User: The target is phosphoenolpyruvate carboxykinase, possibly just one domain.

Target sequence: MAKKLWSVFTDDLDHCYFTGSPYVERHHIFEGRQGYGPKSENRGFIIPLRYDLHPNGSQFQATAENKQIDNKLKRMAQEYYEEHYGSREDFRQEFGKSYL

Starting nanobody, numbered sequentially: EVQLVESGGGLVQAGGSLRLSCAASGFTSDFVVMYWYRQAPGKEREWVAAILNERTIDYADSVKGRFTISRDNSKNTVYLQMNSLKPEDTAVYYCNVKDFLSSTLPPTYWGQGTQVTVSS

A model of the two together, with the target as the first chain:
Amino acid sequence: MAKKLWSVFTDDLDHCYFTGSPYVERHHIFEGRQGYGPKSENRGFIIPLRYDLHPNGSQFQATAENKQIDNKLKRMAQEYYEEHYGSREDFRQEFGKSYL
Amino acid sequence: EVQLVESGGGLVQAGGSLRLSCAASGFTSDFVVMYWYRQAPGKEREWVAAILNERTIDYADSVKGRFTISRDNSKNTVYLQMNSLKPEDTAVYYCNVKDFLSSTLPPTYWGQGTQVTVSS
């Protein structure tokens, strides 16, 4: 069932992964116009974030700190992918580029 | 080896203030979140505050406006300034650190705790 969001990183989707805040959105680590959102869902690359840290949230601020968080999440997901799902080249084919 | 040492606990009258410190050593801290938790007698350990950086700070509702978390990266130290203390703030306060250096399972570290007792 792909209708419920799930994460390879945490069983707790109701609190911010980094801070513990209960005011969160479920962030797709890879998303955008290339259709990466469904791929993130299939791979469990979902993470709860306080909504001002969420890159596609209306309250997102593009600070250096928030960009560091976004980049960290993409690196974490690719490291997980390479450990559990496929090679770096397989990742590049599925998600468009390498972050490592 | 990562070590966390809390200090600054003690006995204080209601309405008073305390400042807790947690000195961390032995980690490579490029992406580290520091937390305070507390555990009152007979209760579960509860989250109090978290800090990743100066723009990414959160508090439990029960302490907002009274407690301030801060960190000094040059000393790898996190602080909890506790003002307007109430008897219900009485607990053992724990420093907790999660190091997101690796994506596989970020290691997490706990201090041994420091007692805060607020008398009425």

Advisor: All structures and outcomes here are computed, and none rests on a binding measurement.

User: The first step mutates the nanobody's Phe31 to Trp, Asp58 to Gln, Phe100 to Val and Thr104 to Arg. Can this variant out-bind the starting baseline?

Advisor: No, it is predicted to fall far short, with no reliable pose. In the baseline, Phe31 sits against target Phe18, Gln68, Ile69 and Lys72, Phe100 against target Tyr17 and Phe18, and Asp58 forms a salt bridge with target Arg50. Losing that charge or reshaping either ring could be responsible.

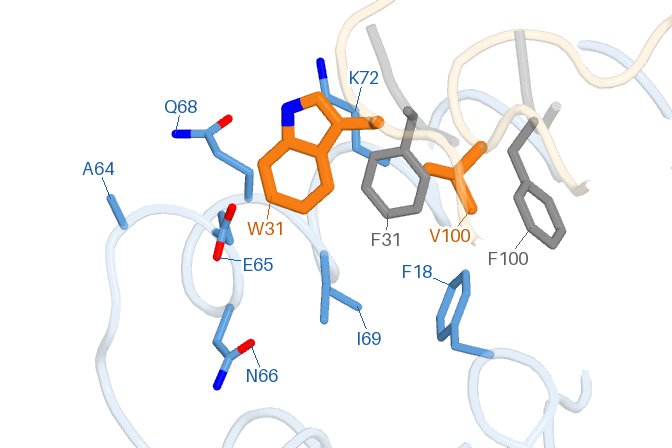
Phe31 to Trp and Phe100 to Val near target Phe18 and Lys72, with old side chains gray, new ones orange and target residues blue. Throughout, dashed lines are the polar contacts of just the one model drawn; the text follows the consensus of the predictions, so the two can differ.

User: Would you expect Arg55 to Ser, Ile57 to Thr and Phe100 to Tyr to loosen the hold?

Advisor: No, the predicted hold is about the same, so the baseline stays. Ser55 trades arginine's contacts with target Arg50, Gln61 and Thr63 for a hydrogen bond to target Glu65. Thr57 keeps the backbone bond to target Arg50, and Tyr100 preserves the ring's contacts.

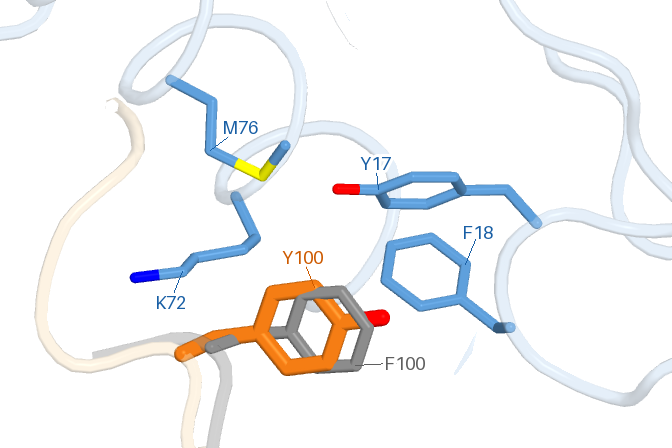
Phe100 to Tyr beside target Tyr17 and Phe18.

User: I need at least the baseline's binding. Do Tyr35 to Ile, Thr56 to Ser, Ile57 to Gln and Asp58 to Asn clear that bar?

Advisor: No, they miss it widely in the predictions, and placement is uncertain. Isoleucine cannot make Tyr35's hydrogen bond to the target's Phe18 backbone, and neutral asparagine cannot replace Asp58's salt bridge. Either might matter.

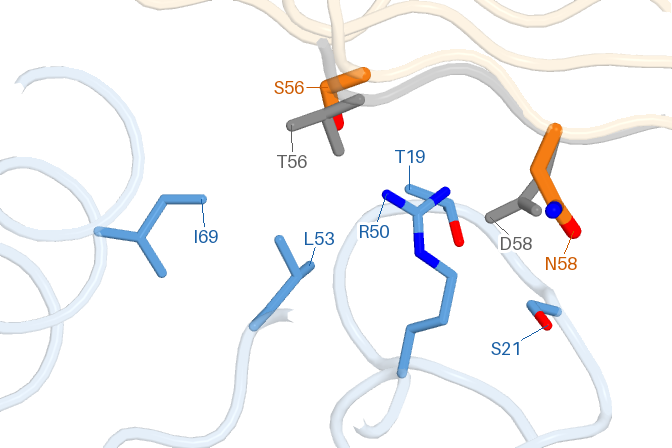
Asp58 to Asn and Thr56 to Ser, laid onto the baseline pose near target Arg50 and Leu53.

User: Which binds more tightly, the baseline or a variant with Phe31 to Asn, Ala50 to Tyr and Arg55 to Tyr?

Advisor: The baseline, by a large predicted margin; the variant has no dependable pose. Asparagine removes the CDR1 ring that meets target Phe18 and Ile69, while tyrosine may crowd target Thr19 where little Ala50 fits.

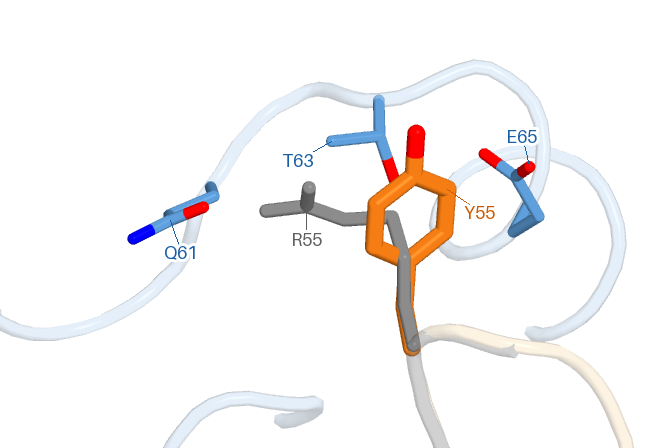
Arg55 to Tyr, laid onto the baseline pose near target Gln61, Thr63 and Glu65.

User: Can Arg55 to Ser, Thr56 to Ile and Leu101 to Ile beat the baseline?

Advisor: Yes, the variant is predicted to bind better and becomes the baseline. Thr56 touches only target Leu53, whereas Ile56 also reaches target Glu65 and Ile69, plausibly covering that greasy patch better. Ser55 again bonds to target Glu65. The gain comes despite lost backbone bonds from binder position 101 to target Lys72 and from Ser103 to target Glu79.

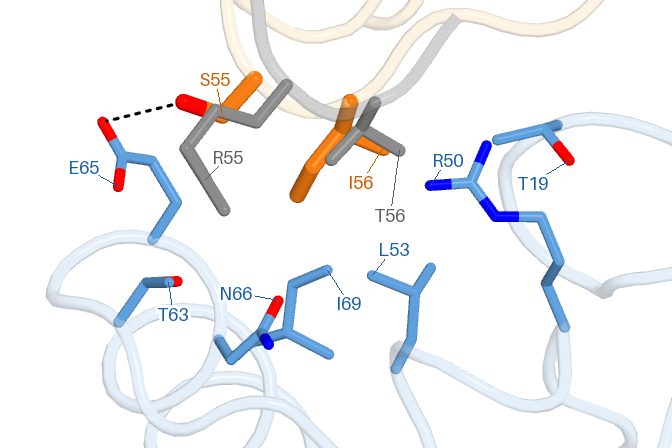
Thr56 to Ile and Arg55 to Ser near target Leu53, Glu65 and Ile69.

User: Should Tyr35 to Trp, Asp58 to Lys, Phe100 to Ile and Thr104 to Ser weaken the grip?

Advisor: Yes, severely in the predictions, which cannot place the binder with confidence. Lysine brings positive charge to the position that pairs with target Arg50, inviting repulsion. Tyr35's hydroxyl and Phe100's ring disappear too, so the cause is unresolved.

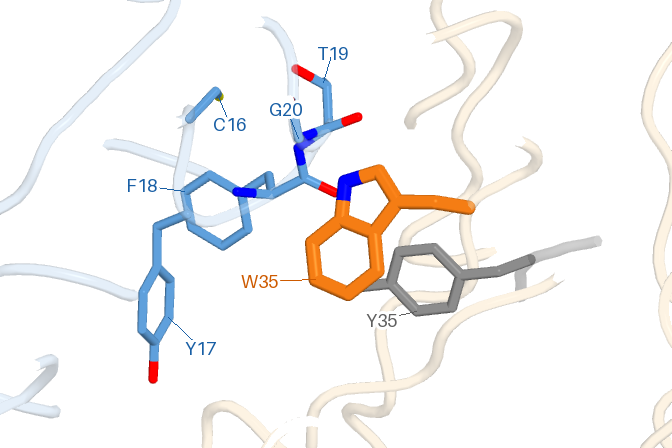
Tyr35 to Trp near target Phe18 and Thr19.

User: Do Phe100 to Thr, Ser103 to Thr and Pro106 to Phe at least match the baseline?

Advisor: No, predicted binding is far poorer, with no trustworthy pose. Among these CDR3 mutations, small, polar Thr100 seems a poor substitute for a ring lying against target Tyr17 and Phe18. The others add bulk where Ser103 meets target Met76 and Glu79 and Pro106 grazes target Tyr17.

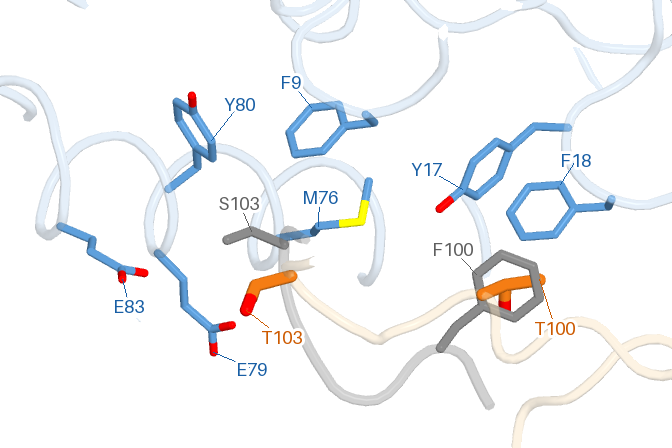
Phe100 to Thr and Ser103 to Thr near target Tyr17, Phe18 and Met76.

User: Compare Ala50 to Gln, Ile57 to Asp and Asp58 to Ser with the baseline: which holds tighter?

Advisor: The baseline is strongly favored, and the variant's modelled position is unreliable. Glutamine may crowd target Thr19, and serine gives up the salt bridge to target Arg50. Asp57 need not restore it, since the baseline uses only backbone there.

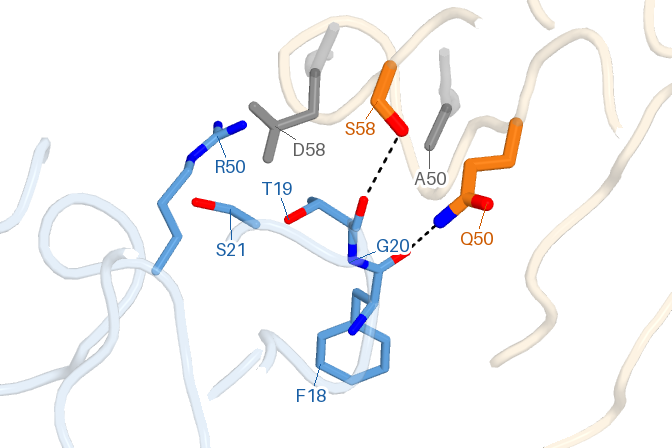
Asp58 to Ser and Ala50 to Gln near target Thr19 and Arg50.

User: Can Asn53 to Leu, Glu54 to Ser and Ile57 to Thr outdo the baseline?

Advisor: Yes, predicted binding improves, and all three carry forward. Asn53 only brushes target Glu65, but the binder's new Leu53 rests against target Glu65 and Gln68. Ser54 replaces an acid lacking steady contacts and bonds to target Glu65 through backbone and side chain, as Ser55 now does. Small hydrogen-bond donors probably suit that carboxylate better than another negative charge. Thr57 keeps its backbone bond.

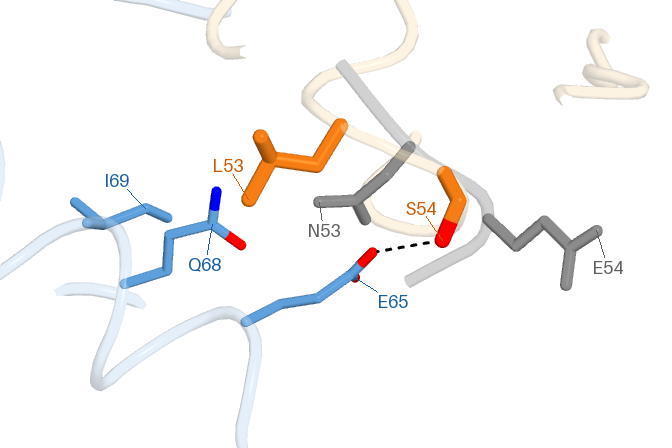
Asn53 to Leu and Glu54 to Ser beside target Glu65 and Gln68.

User: Would Tyr35 to Phe, Leu52 to Asp and Ser103 to Asn loosen the hold?

Advisor: Yes, the predicted loss is large, and no convincing pose emerges. Phenylalanine lacks the hydroxyl that bonds to the target's Phe18 backbone. Aspartate puts charge where Leu52 meets target Phe18 and Ile69, a probably costly place to bury it.

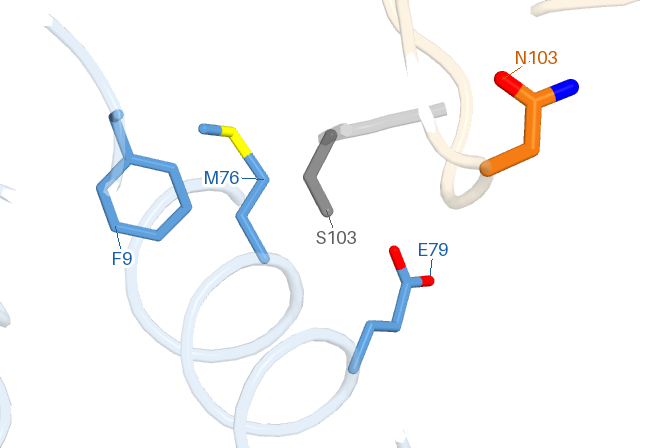
Ser103 to Asn, laid onto the baseline pose near target Phe9, Met76 and Glu79.

User: Is a variant with Phe31 to Glu, Tyr35 to Val and Thr57 to Asp at least as good as the baseline?

Advisor: No, it is predicted to be much weaker, its placement doubtful. Glutamate likely suits target Phe18 and Ile69 poorly compared with Phe31's ring, and valine cannot supply Tyr35's hydrogen bond.

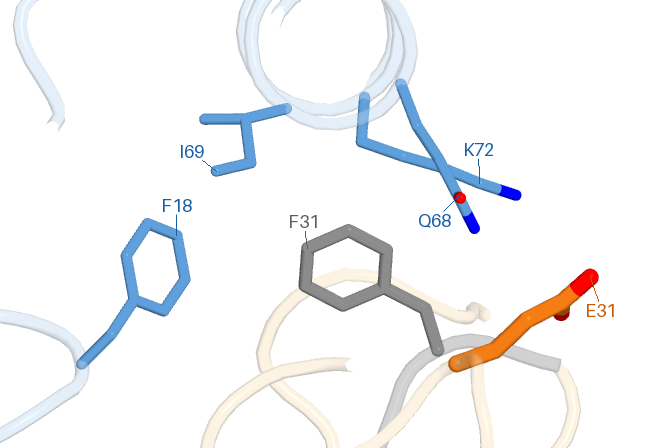
Phe31 to Glu near target Phe18, Ile69 and Lys72.

User: Which is tighter, the baseline or Tyr35 to Asn, Ser55 to Ile and Phe100 to Ile?

Advisor: The baseline, by far, in the predictions. Asn35 merely skims the target's Phe18 to Gly20 loop, losing the backbone bond. Ile55 touches target Glu65, but the hydrogen bonds from binder positions 54 and 55 vanish. Ile100 keeps target Phe18 and Lys72 yet loses Tyr17.

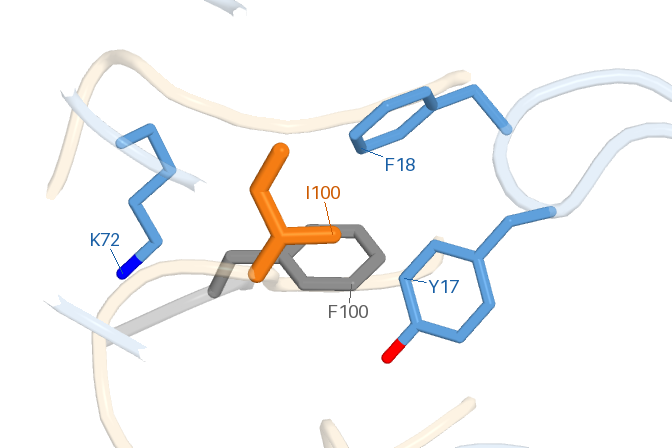
Phe100 to Ile near target Tyr17, Phe18 and Lys72.

User: Can Thr28 to Leu, Phe100 to Tyr, Ser103 to Ala and Pro106 to Val out-bind the baseline?

Advisor: Yes, they are predicted to, forming the new baseline. Tyr100 retains the ring's contacts and adds target Met76. Ala103 stays against that methionine and gains a backbone bond to target Glu79, while binder Asp30 gains one to target Gln68. Leu28 and Val106 make no lasting contact. Tyr100 also appears in the earlier tie, so it cannot take sole credit.

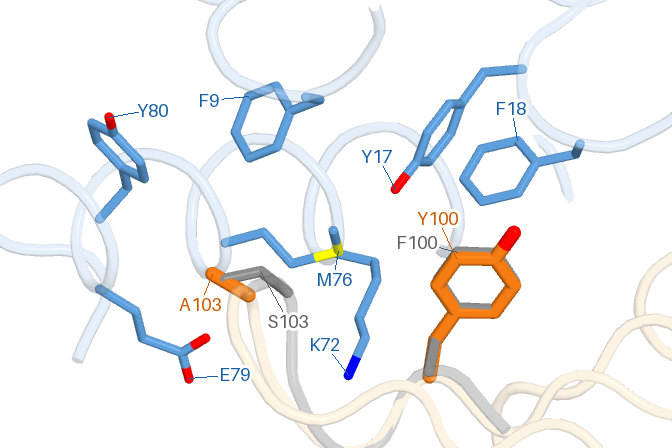
Phe100 to Tyr and Ser103 to Ala near target Tyr17, Met76 and Glu79.

User: Would you expect Ala50 to Arg, Leu53 to Phe and Thr57 to Glu to weaken binding?

Advisor: Yes, predicted binding drops sharply. The binder's Arg50 gains a bond to the target's Thr19 backbone, but Phe53 loses target Glu65 and Glu57 loses the backbone bond to target Arg50. CDR1 also sheds contacts with target Phe18 and Gln68, suggesting that the added bulk shifts the binder.

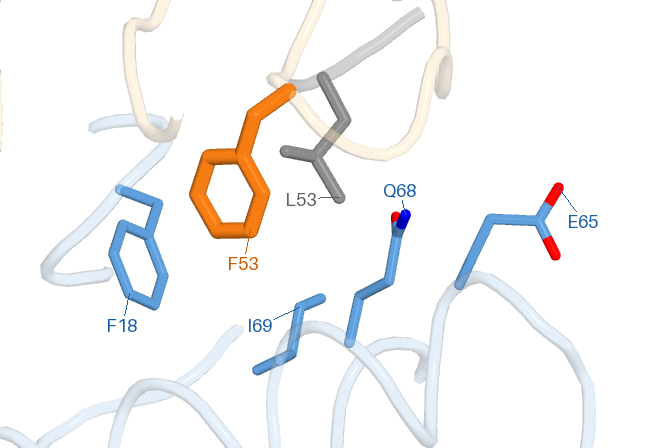
Leu53 to Phe near target Glu65 and Gln68.

User: Do Asp30 to Tyr, Phe31 to Trp and Leu53 to Gln keep up with the baseline?

Advisor: No, they fall short in the predictions. Tyr30 and Gln53 both hydrogen-bond to target Gln68, but Trp31 loses phenylalanine's contact with target Phe18. The polar contacts may not repay that lost packing.

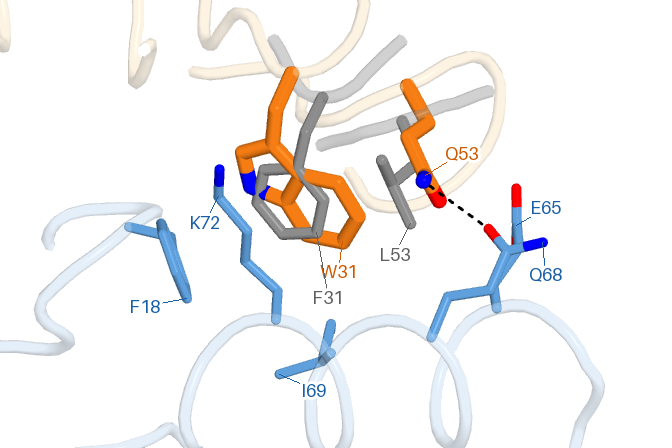
Phe31 to Trp and Leu53 to Gln near target Phe18 and Gln68.

User: Between the baseline and Asp30 to Met, Leu53 to Gly and Ser55 to Ile, which binds better?

Advisor: The baseline is predicted to. Met30 loses the backbone bond to target Gln68, and glycine has no side chain to lay against target Glu65 and Gln68. Ile55 again touches that glutamate without serine's hydrogen bonds.

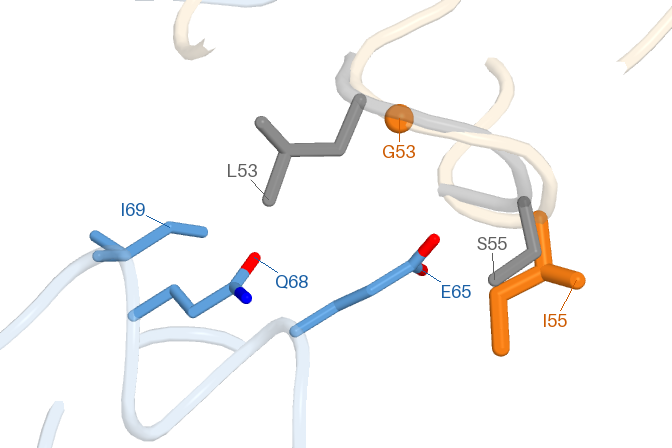
Leu53 to Gly and Ser55 to Ile near target Glu65 and Gln68.

User: Can Val32 to Asn, Val33 to Thr and Asp99 to Glu surpass the baseline?

Advisor: Yes, predicted binding improves, making this the baseline. Val33 only rests against target Phe18, whereas similarly shaped Thr33 hydrogen-bonds to its backbone. Binder Tyr35 and Trp47 gain contacts with target Thr19, though Asp30 and Ala103 lose their backbone bonds. Asn32 and Glu99 have no steady contacts, so threonine is the likeliest, but unproven, contributor.

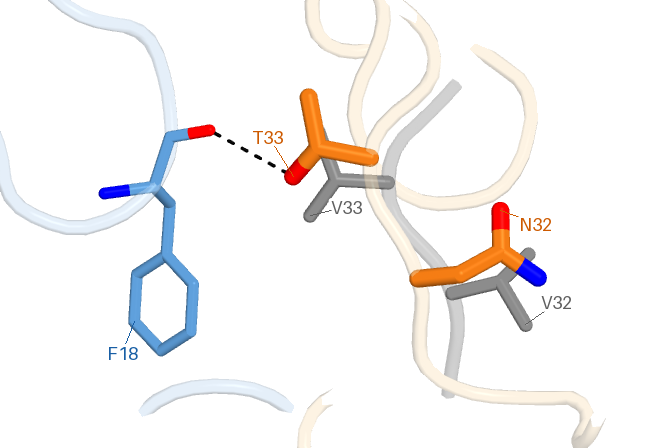
Val33 to Thr and Val32 to Asn near target Phe18.

User: Which design is best overall, and what does this target want?

Advisor: This last variant, predicted to bind far better than the start, with a confidently modelled interface: EVQLVESGGGLVQAGGSLRLSCAASGFLSDFNTMYWYRQAPGKEREWVAAILLSSITDYADSVKGRFTISRDNSKNTVYLQMNSLKPEDTAVYYCNVKEYISATLVPTYWGQGTQVTVSS

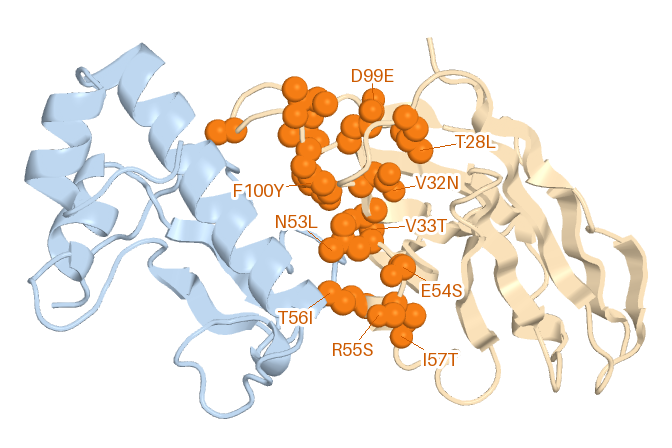
The final complex, target pale blue and binder pale orange, with changed side chains as orange spheres.

The predictions favor surrounding target Phe18 with the binder's Phe31, Leu52 and an aromatic ring at 100, while hydroxyls on Thr33 and Tyr35 bond to its backbone. Framework Trp47 and a small Ala50 fit against target Thr19, and Asp58 pairs with target Arg50. In CDR2, they favor hydrophobic Leu53 and Ile56 along the target helix bearing Glu65 and Ile69, with serines at 54 and 55 bonding to that glutamate.

They disfavor replacing Phe31, Tyr35 or Asp58, enlarging Ala50, removing the ring at 100, or putting acids at 52 or 57. Because mutations come in groups, each preference is an inference.